# Shaping a Helical Minibinder for a HicA Family Toxin

The target is a HicA family toxin from a type II toxin-antitoxin system of Halobacteria.

Target sequence: MPTTDFSGRDSMKVLRKHDYQFVTRTGSHVQMRYVTDGGTVRNVTIPTKDRVHTDTLHSIADQCGATKFDEWCRWIESHR

Starting binder, 78 residues: SLQELYDRYFALAQEEAAKFRKASKKVQRIFDKIEENDTEEDRREMRRLVKEYNRHVDKYVRLWGKIRRLKRLIEREN

Here is the predicted structure of the unmutated complex.
């Protein structure tokens, strides 16, 4: 099982740089939100632990609207 | 006119966007402060700022619903 080269916290930091707004924190999870120019909302829940399961990374990518997980991972890695 | 109403709602939506973006920046700053030195006072302030953010996002979303409907009506007239 791959532990990823990046964490949920890494994902959060990249998303903050790319117009996702920090909304709230509940324990070890952060909720972020992307609000489009056309008034739609995308919500993303991210665990801020150092290590996250690959299934969790898939979930984060899906919530970000990613159609290809590998491309999303490369995007995160390139901007962390 | 439909165009005048559209322009009015668009302007109101841009005002709400400025407000939730401003609130979001405050949330980010207080979040960073809590990560450095966690206090209950700052956690309460963060919750207050998040509520402010949510109010303005909700208004923005509602205004865009109205804007989209008006755009469709304007297109039918043209």
């Amino acid at each position: 099982m791959p532990t990823t080269d990046f964490s949920g916290r890494d994902s959060m930091k990249v998303l903050r740089k790319h117009d996702y707004q920090f909304v709230t924190r509940t324990g070890s999870h952060v909720q972020m939100r992307y609000v489009t120019d056309g008034g739609t909302v995308r919500n993303v829940t991210i665990p801020t632990k150092d290590r996250v399961h690959t299934d969790t990374l898939h979930s984060i990518a899906d919530q970000c609207g990613a159609t290809k997980f590998d491309e999303w991972c490369r995007w995160i890695e390139s901007h962390r | 006119s439909l165009q005048e109403l559209y322009d009015r709602y668009f302007a109101l939506a841009q005002e709400e966007a400025a407000k939730f973006r401003k609130a979001s920046k405050k949330v980010q700053r207080i979040f960073d402060k809590i990560e450095e030195n966690d206090t209950e006072e700052d956690r309460r302030e963060m919750r207050r700022l998040v509520k402010e953010y949510n109010r303005h996002v909700d208004k923005y979303v509602r205004l865009w619903g109205k804007i989209r409907r008006l755009k469709r009506l304007i297109e039918r007239e043209n």

The site spans target strands bearing Gln21, Phe22, Val23, Arg33 and Val35, a turn at target Asp37 and Gly38, and a basic helix carrying target Arg16 and Lys17. Two binder helices lie against it. Below, residues belong to the binder unless assigned to the target.

All structures and binding outcomes here are computed predictions, untested by experiment. Each candidate is built on and compared with the baseline, the best design so far.

## 1. Met46Ile/Tyr60Phe/Val61Thr

Met46 rests on target Phe22 and Thr24, and Val61 grazes target Gly39 and Val41. Tyr60 covers target Val35 and Gly39 and hydrogen-bonds to the target backbone at Thr36 and Asp37.

The predicted interface improves, and this candidate becomes the baseline. Phe60 keeps the packing without the hydrogen bonds, Ile46 retains only target Phe22, and Thr61 stays peripheral. Salt bridges to target Arg9 and Arg16 disappear. The tyrosine hydroxyl seems dispensable, but the contacts do not explain the gain.

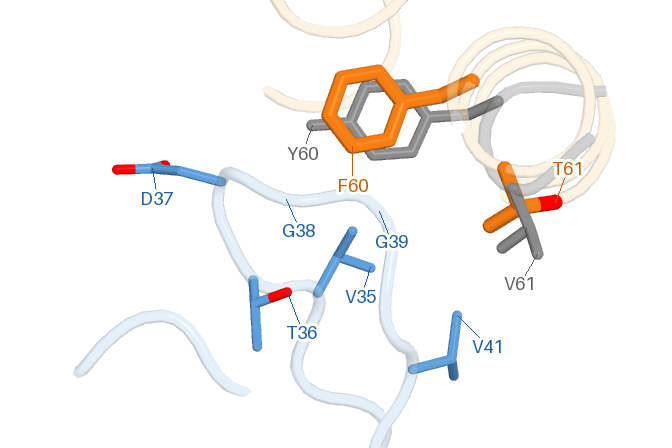
Tyr60Phe and Val61Thr near target Val35, Gly39 and Val41, with old side chains gray, new ones orange and target residues blue. Throughout, dashed lines are the polar contacts of just the one model drawn; the description keeps to bonds found in a majority of the models.

## 2. Glu35Gly/Thr61Leu

Glu35, in the loop, brushes target Lys13, while Thr61, on helix 2, skims target Gly39 and Val41.

The pair is predicted to hinder binding. Leu61 now packs against both neighbours and the Gly35 backbone bonds to target Arg25, but Ile46 leaves target Phe22. That loss, or a more flexible loop, may outweigh the additions.

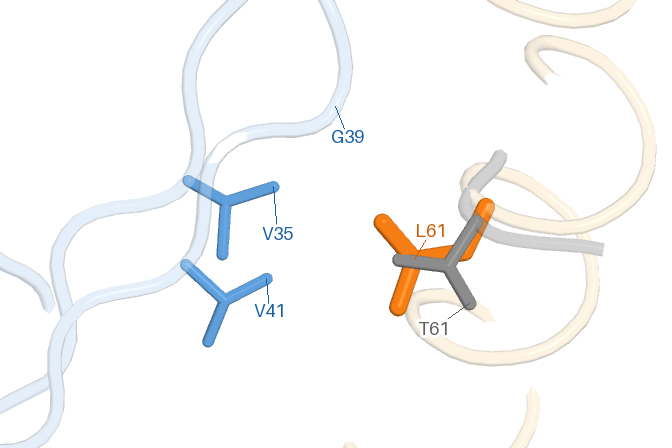
Thr61Leu beside target Val35, Gly39 and Val41.

## 3. Arg21Asp/Val50Phe/Phe60Tyr

Arg21, on helix 1, forms a salt bridge with target Asp37. On helix 2, Val50 meets target Val23, and Phe60 covers target Val35 and Gly39.

The modelled binder holds far less tightly. Its pose shifts, with Asp21 bonding to target Gln21, Phe50 reaching target Thr24 and Tyr60 regaining its backbone bonds. Charge reversal and added bulk are both plausible causes.

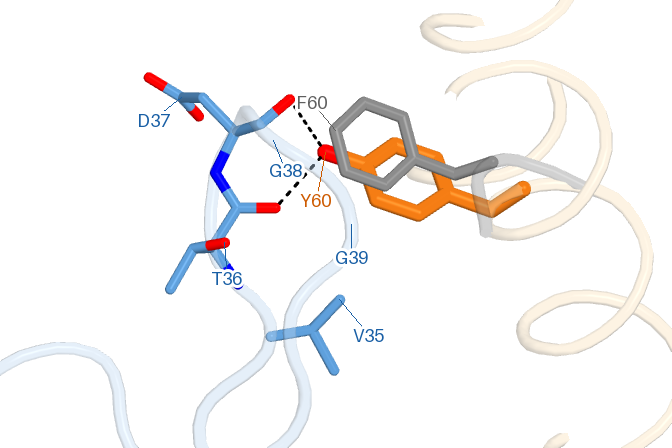
Phe60Tyr against target Val35 through Gly39.

## 4. Arg21Ser/Arg68Glu

Both arginines engage the turn: Arg21 pairs with target Asp37, and Arg68 bonds to the backbone of target Gly38.

Binding is expected to fall sharply, and no reliable pose emerges. Serine cannot form a salt bridge and glutamate cannot replace arginine as a hydrogen-bond donor, so the grip on the turn probably loosens.

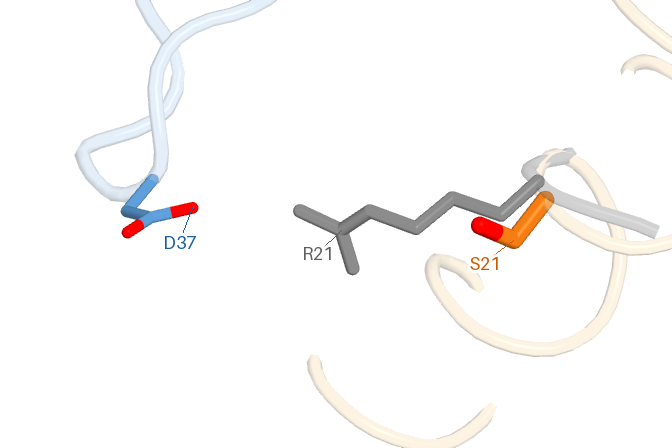
Arg21Ser near target Asp37, overlaid on the baseline pose.

## 5. Gln28Glu/Val57Glu

Gln28, on helix 1, lies against target Arg16 and hydrogen-bonds to it. Val57, on helix 2, sits on target Val35.

These mutations give a much poorer predicted binder, whose placement is uncertain. Burying a carboxylate against valine is a likely penalty, although Glu28 may contribute.

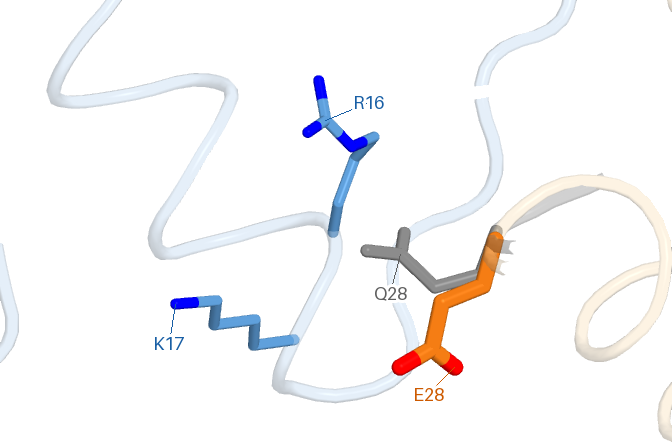
Gln28Glu near target Arg16 and Lys17, overlaid on the baseline pose.

## 6. Arg21Gln/Phe60Gln

Arg21 supplies the charge opposite target Asp37, and Phe60 the ring over target Val35 and Gly39.

The computed interaction loses much of its strength and has no dependable geometry. Neutral, polar glutamine presumably replaces neither the ion pair nor the nonpolar cover.

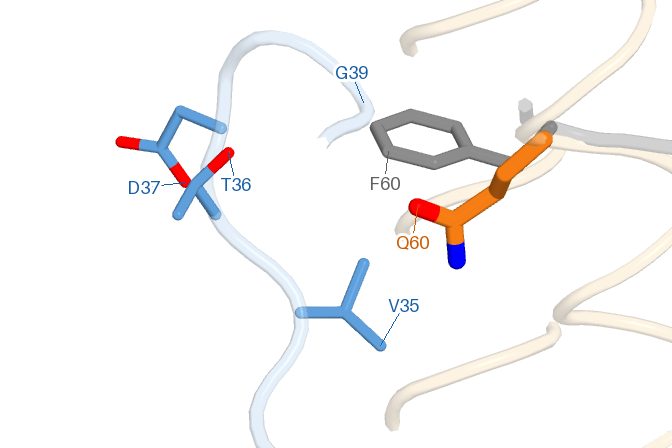
Phe60Gln near target Val35 and Gly39, overlaid on the baseline pose.

## 7. Arg21Lys/Glu35His/Tyr53Glu

Arg21 pairs with target Asp37, Glu35 grazes target Lys13, and Tyr53, on helix 2, lies across target Gln21 and Arg33.

The predicted interface is far worse than the baseline's, with no trustworthy pose. Lysine preserves the positive charge, which makes the lost ring at 53 a natural suspect, though its effect is not isolated.

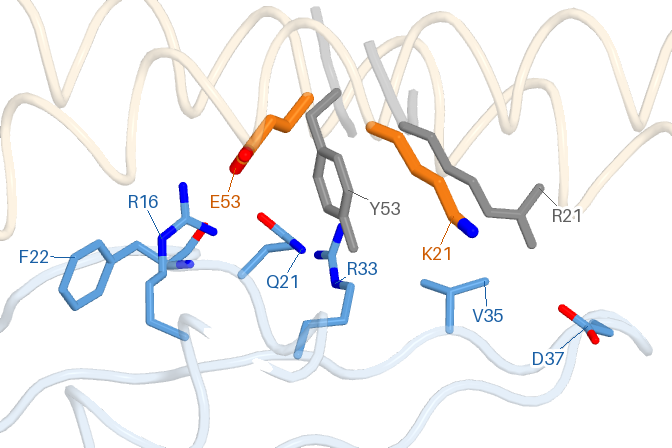
Tyr53Glu and Arg21Lys with target Gln21, Arg33, Val35 and Asp37.

## 8. Phe20Pro/Gln28Lys

On helix 1, Phe20 contacts target Val35 and Gln28 bonds to target Arg16.

The pair is predicted to hinder binding severely, leaving the pose unresolved. Proline removes the ring and probably distorts the helix, whatever lysine contributes.

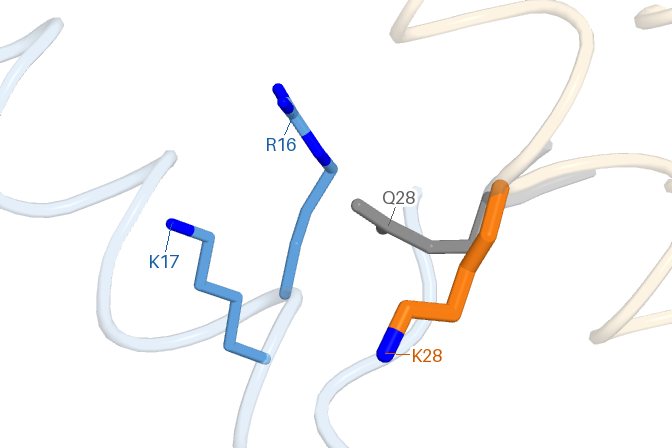
Gln28Lys near target Arg16 and Lys17, overlaid on the baseline pose.

## 9. Val27Ile/Asp32Glu

Val27 leans on target Gln21, while Asp32, further along helix 1, just reaches target Arg16.

In the model, the binder holds much less tightly. Ile27 meets target Phe22, and Glu32 finds no lasting partner. Meanwhile Ile46 loses target Phe22 and Arg21 loses its salt bridge, suggesting that even small additions of bulk can disturb distant contacts.

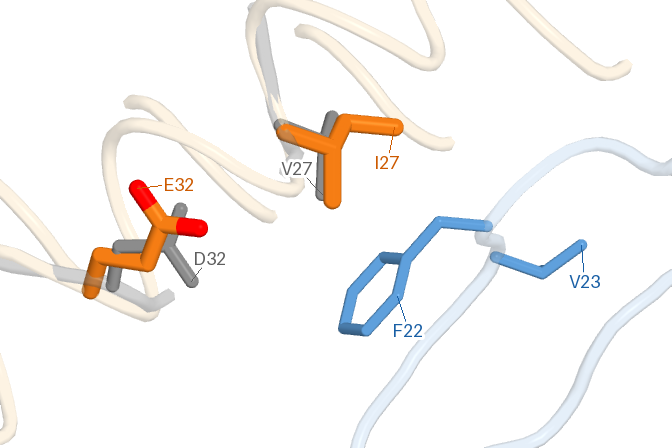
Val27Ile and Asp32Glu with target Phe22 and Val23, the old binder overlaid on the new pose.

## 10. Phe31Tyr/Val57Ile/Arg68Lys

Phe31, on helix 1, nestles against target Arg16 and Phe22. Val57 meets target Val35, and Arg68 bonds to target Gly38.

Binding is expected to drop far below the baseline. The pose shifts, Tyr31 lies on target Phe22 and Arg25, and Ile57 and Lys68 scarcely reach the former partners. Arg21 trades target Asp37 for target Asp19. Chemically conservative mutations apparently need not conserve fit.

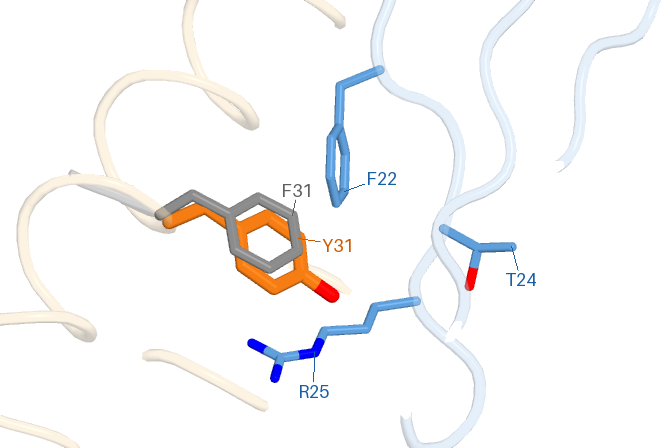
Phe31Tyr with target Phe22, Thr24 and Arg25, the old binder overlaid on the new pose.

## 11. Phe31Val/Val57Ile/Phe60Tyr

Phe31 contacts target Arg16 and Phe22, while Val57 and Phe60 share target Val35.

The combination makes a far worse predicted binder. Val31 keeps only target Phe22, Ile57 merely grazes target Arg33 and Val35, and Tyr60 bonds to the backbone of target Thr36. The added hydrogen bond seemingly cannot offset looser packing.

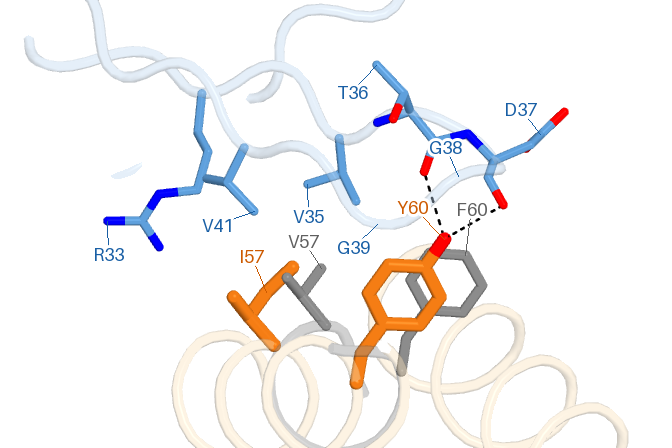
Phe60Tyr and Val57Ile with target Arg33, Val35, Thr36 and Gly39.

## 12. Glu35Asp/Tyr53Trp

Glu35 lightly touches target Lys13, and Tyr53 spans target Gln21 and Arg33.

The computed interaction gains strength, and both mutations join the baseline. Trp53 keeps the tyrosine's partners and adds target Val35, while Asp35 makes no stable contact. Val50 gains target Phe22, and Gln28 loses its hold on target Arg16. The broader indole plausibly covers the strands better, though neither mutation is tested alone.

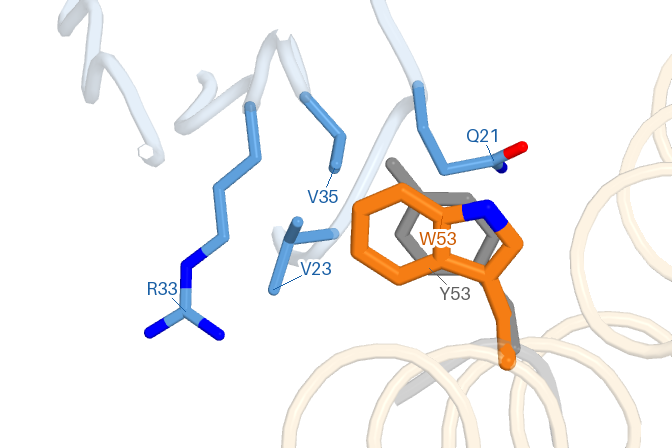
Tyr53Trp among target Gln21, Val23, Arg33 and Val35.

## 13. Glu36Pro/Phe60Gln

Glu36, in the loop, skims target Arg9 and Lys13. Phe60 covers target Val35 and Gly39.

The predicted interface is far poorer than the new baseline's, and no convincing pose is found. As in candidate 6, losing the ring at 60 may be responsible, and proline could also strain the loop.

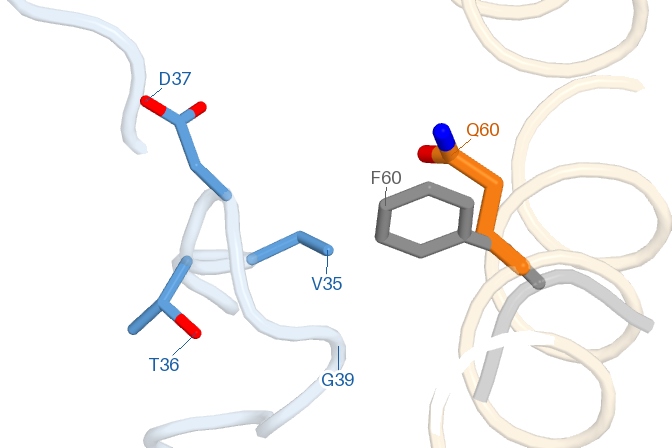
Phe60Gln beside target Val35 and Gly39, overlaid on the baseline pose.

## 14. Gln28Leu/Asp32Phe/Glu36Gln

These positions only brush the basic helix: Gln28 at target Arg16 and Lys17, Asp32 at target Lys17, and Glu36 at target Arg9 and Lys13.

The set is predicted to hinder binding greatly. Leu28 packs against target Arg16, while Phe32 and Gln36 lack steady partners. The contacts do not account for the loss, but removing acids near a basic surface may weaken longer-range attraction.

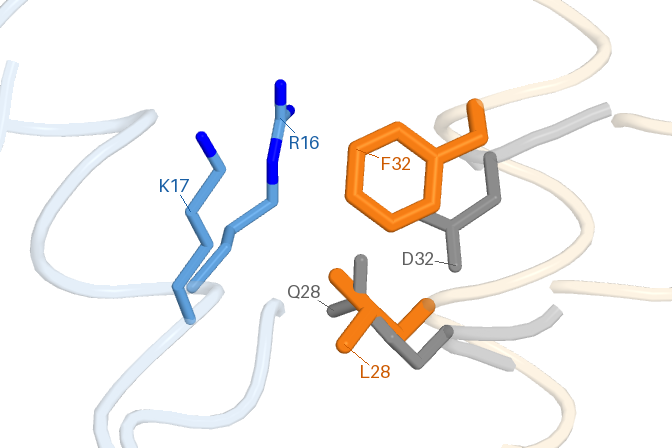
Gln28Leu and Asp32Phe with target Arg16 and Lys17.

## 15. Ser24Ala/Phe31Leu/Trp53Tyr

Ser24, on helix 1, hydrogen-bonds to target Gln21. Phe31 contacts target Arg16 and Phe22, and Trp53 spans target Gln21, Arg33 and Val35.

The modelled binder grips far less tightly. Leu31 keeps both partners, but Ala24 cannot make the hydrogen bond and Tyr53 gives up target Val35. These losses probably outweigh the polar contacts regained at target Arg16.

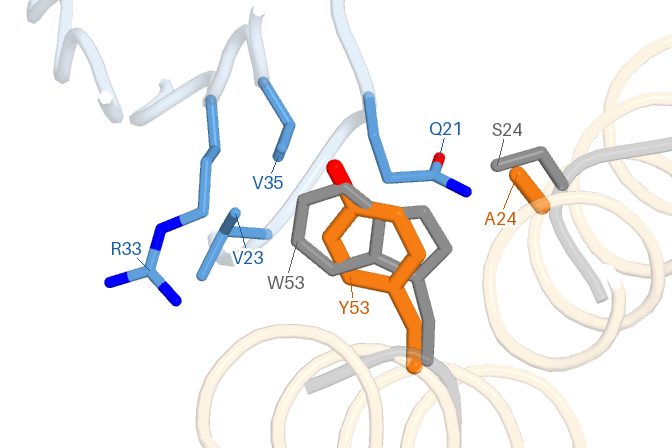
Trp53Tyr and Ser24Ala with target Gln21, Val23, Arg33 and Val35.

## 16. Phe31Tyr/Asp32Phe/Phe60Ile

Phe31 lies on target Arg16 and Phe22, Asp32 grazes target Lys17, and Phe60 caps target Val35 and Gly39.

Binding is expected to decrease steeply, and the binder cannot be placed reliably. Branched isoleucine may be a poor substitute for a flat ring, but Tyr31 and Phe32 also appear in earlier unfavorable candidates.

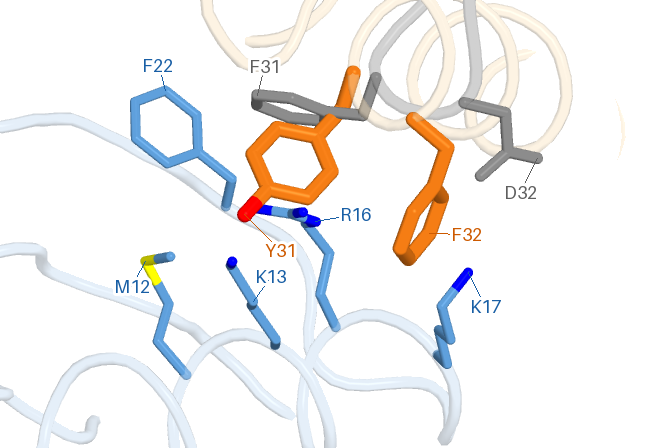
Phe31Tyr and Asp32Phe near target Arg16, Lys17 and Phe22, overlaid on the baseline pose.

## 17. Phe20His/Glu36Ser/Arg68Gln

Phe20 rests on target Val35, Glu36 brushes target Arg9 and Lys13, and Arg68 bonds to target Gly38.

These mutations yield a much weaker predicted binder with no settled pose. A more polar ring at 20 and a shorter, neutral donor at 68 could each be costly.

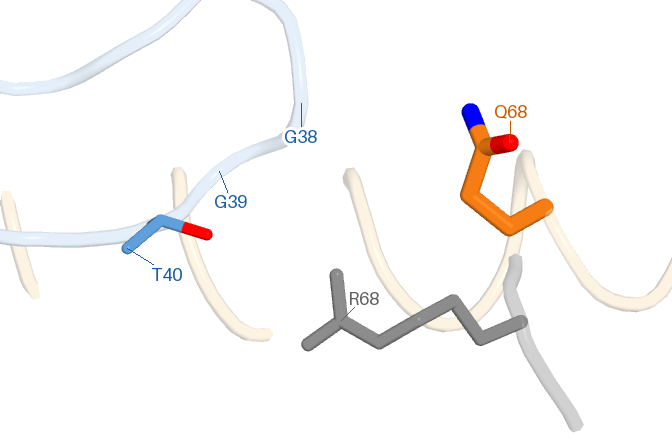
Arg68Gln beside target Gly38, Gly39 and Thr40.

## 18. Gln28Arg/Phe31Leu

Gln28 just reaches target Arg16 and Lys17, and Phe31 sits against target Arg16 and Phe22.

The computed interaction keeps about the strength of the baseline, which is retained. Arg28 lies along target Lys17 and bonds to its backbone, Leu31 preserves the ring's partners, and Val50 loses target Phe22. Leucine may suffice at 31, or Arg28 may compensate for it.

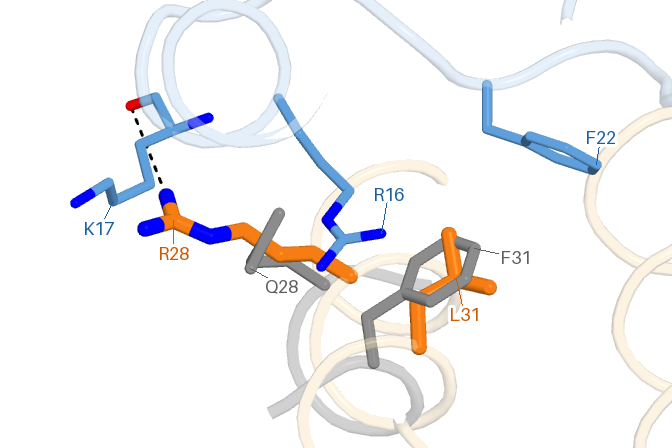
Phe31Leu and Gln28Arg with target Arg16, Lys17 and Phe22.

## What the target asks of a binder

The best design is candidate 12, which carries Glu35Asp/Met46Ile/Tyr53Trp/Tyr60Phe/Val61Thr and is predicted to bind far better than the start.

Final sequence: SLQELYDRYFALAQEEAAKFRKASKKVQRIFDKIDENDTEEDRREIRRLVKEWNRHVDKFTRLWGKIRRLKRLIEREN

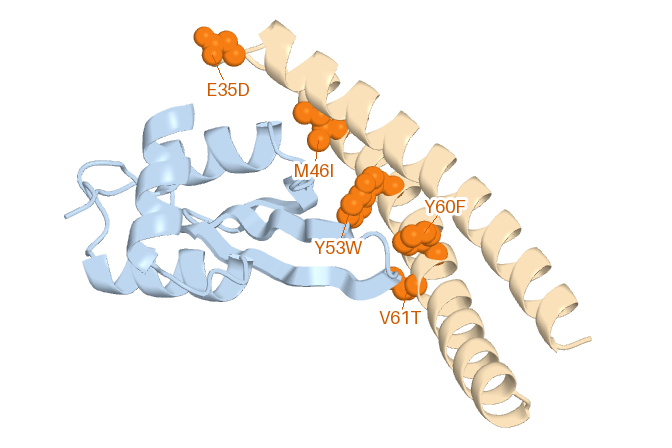
The final complex, with the target pale blue, the binder pale orange and side chains that differ from the start as orange spheres.

The predictions favor nonpolar cover over the target's strands. Phe20, Trp53, Val57 and Phe60 surround target Val35, with aromatic rings at 20, 53 and 60 and a compact valine at 57. Phe31, Ile46 and Val50 gather around target Phe22, and leucine is tolerated at 31 alongside Arg28.

Around this core, the favored polar contacts are Arg21 with target Asp37, Ser24 with target Gln21, and Arg68 with the backbone of target Gly38. Asn54 bonds to target Arg33 and Trp64 to the backbone of target Asp37, though neither is varied. Acids at 32 and 36, facing the basic helix, also seem worth keeping.

The predictions disfavor candidates that put polar residues or proline in the nonpolar cover, enlarge Val27, Val50 or Val57, or replace Arg21 or Arg68. Because mutations arrive in groups, each preference is an inference. Overall, the modelled site appears to reward close packing more than additional hydrogen bonds.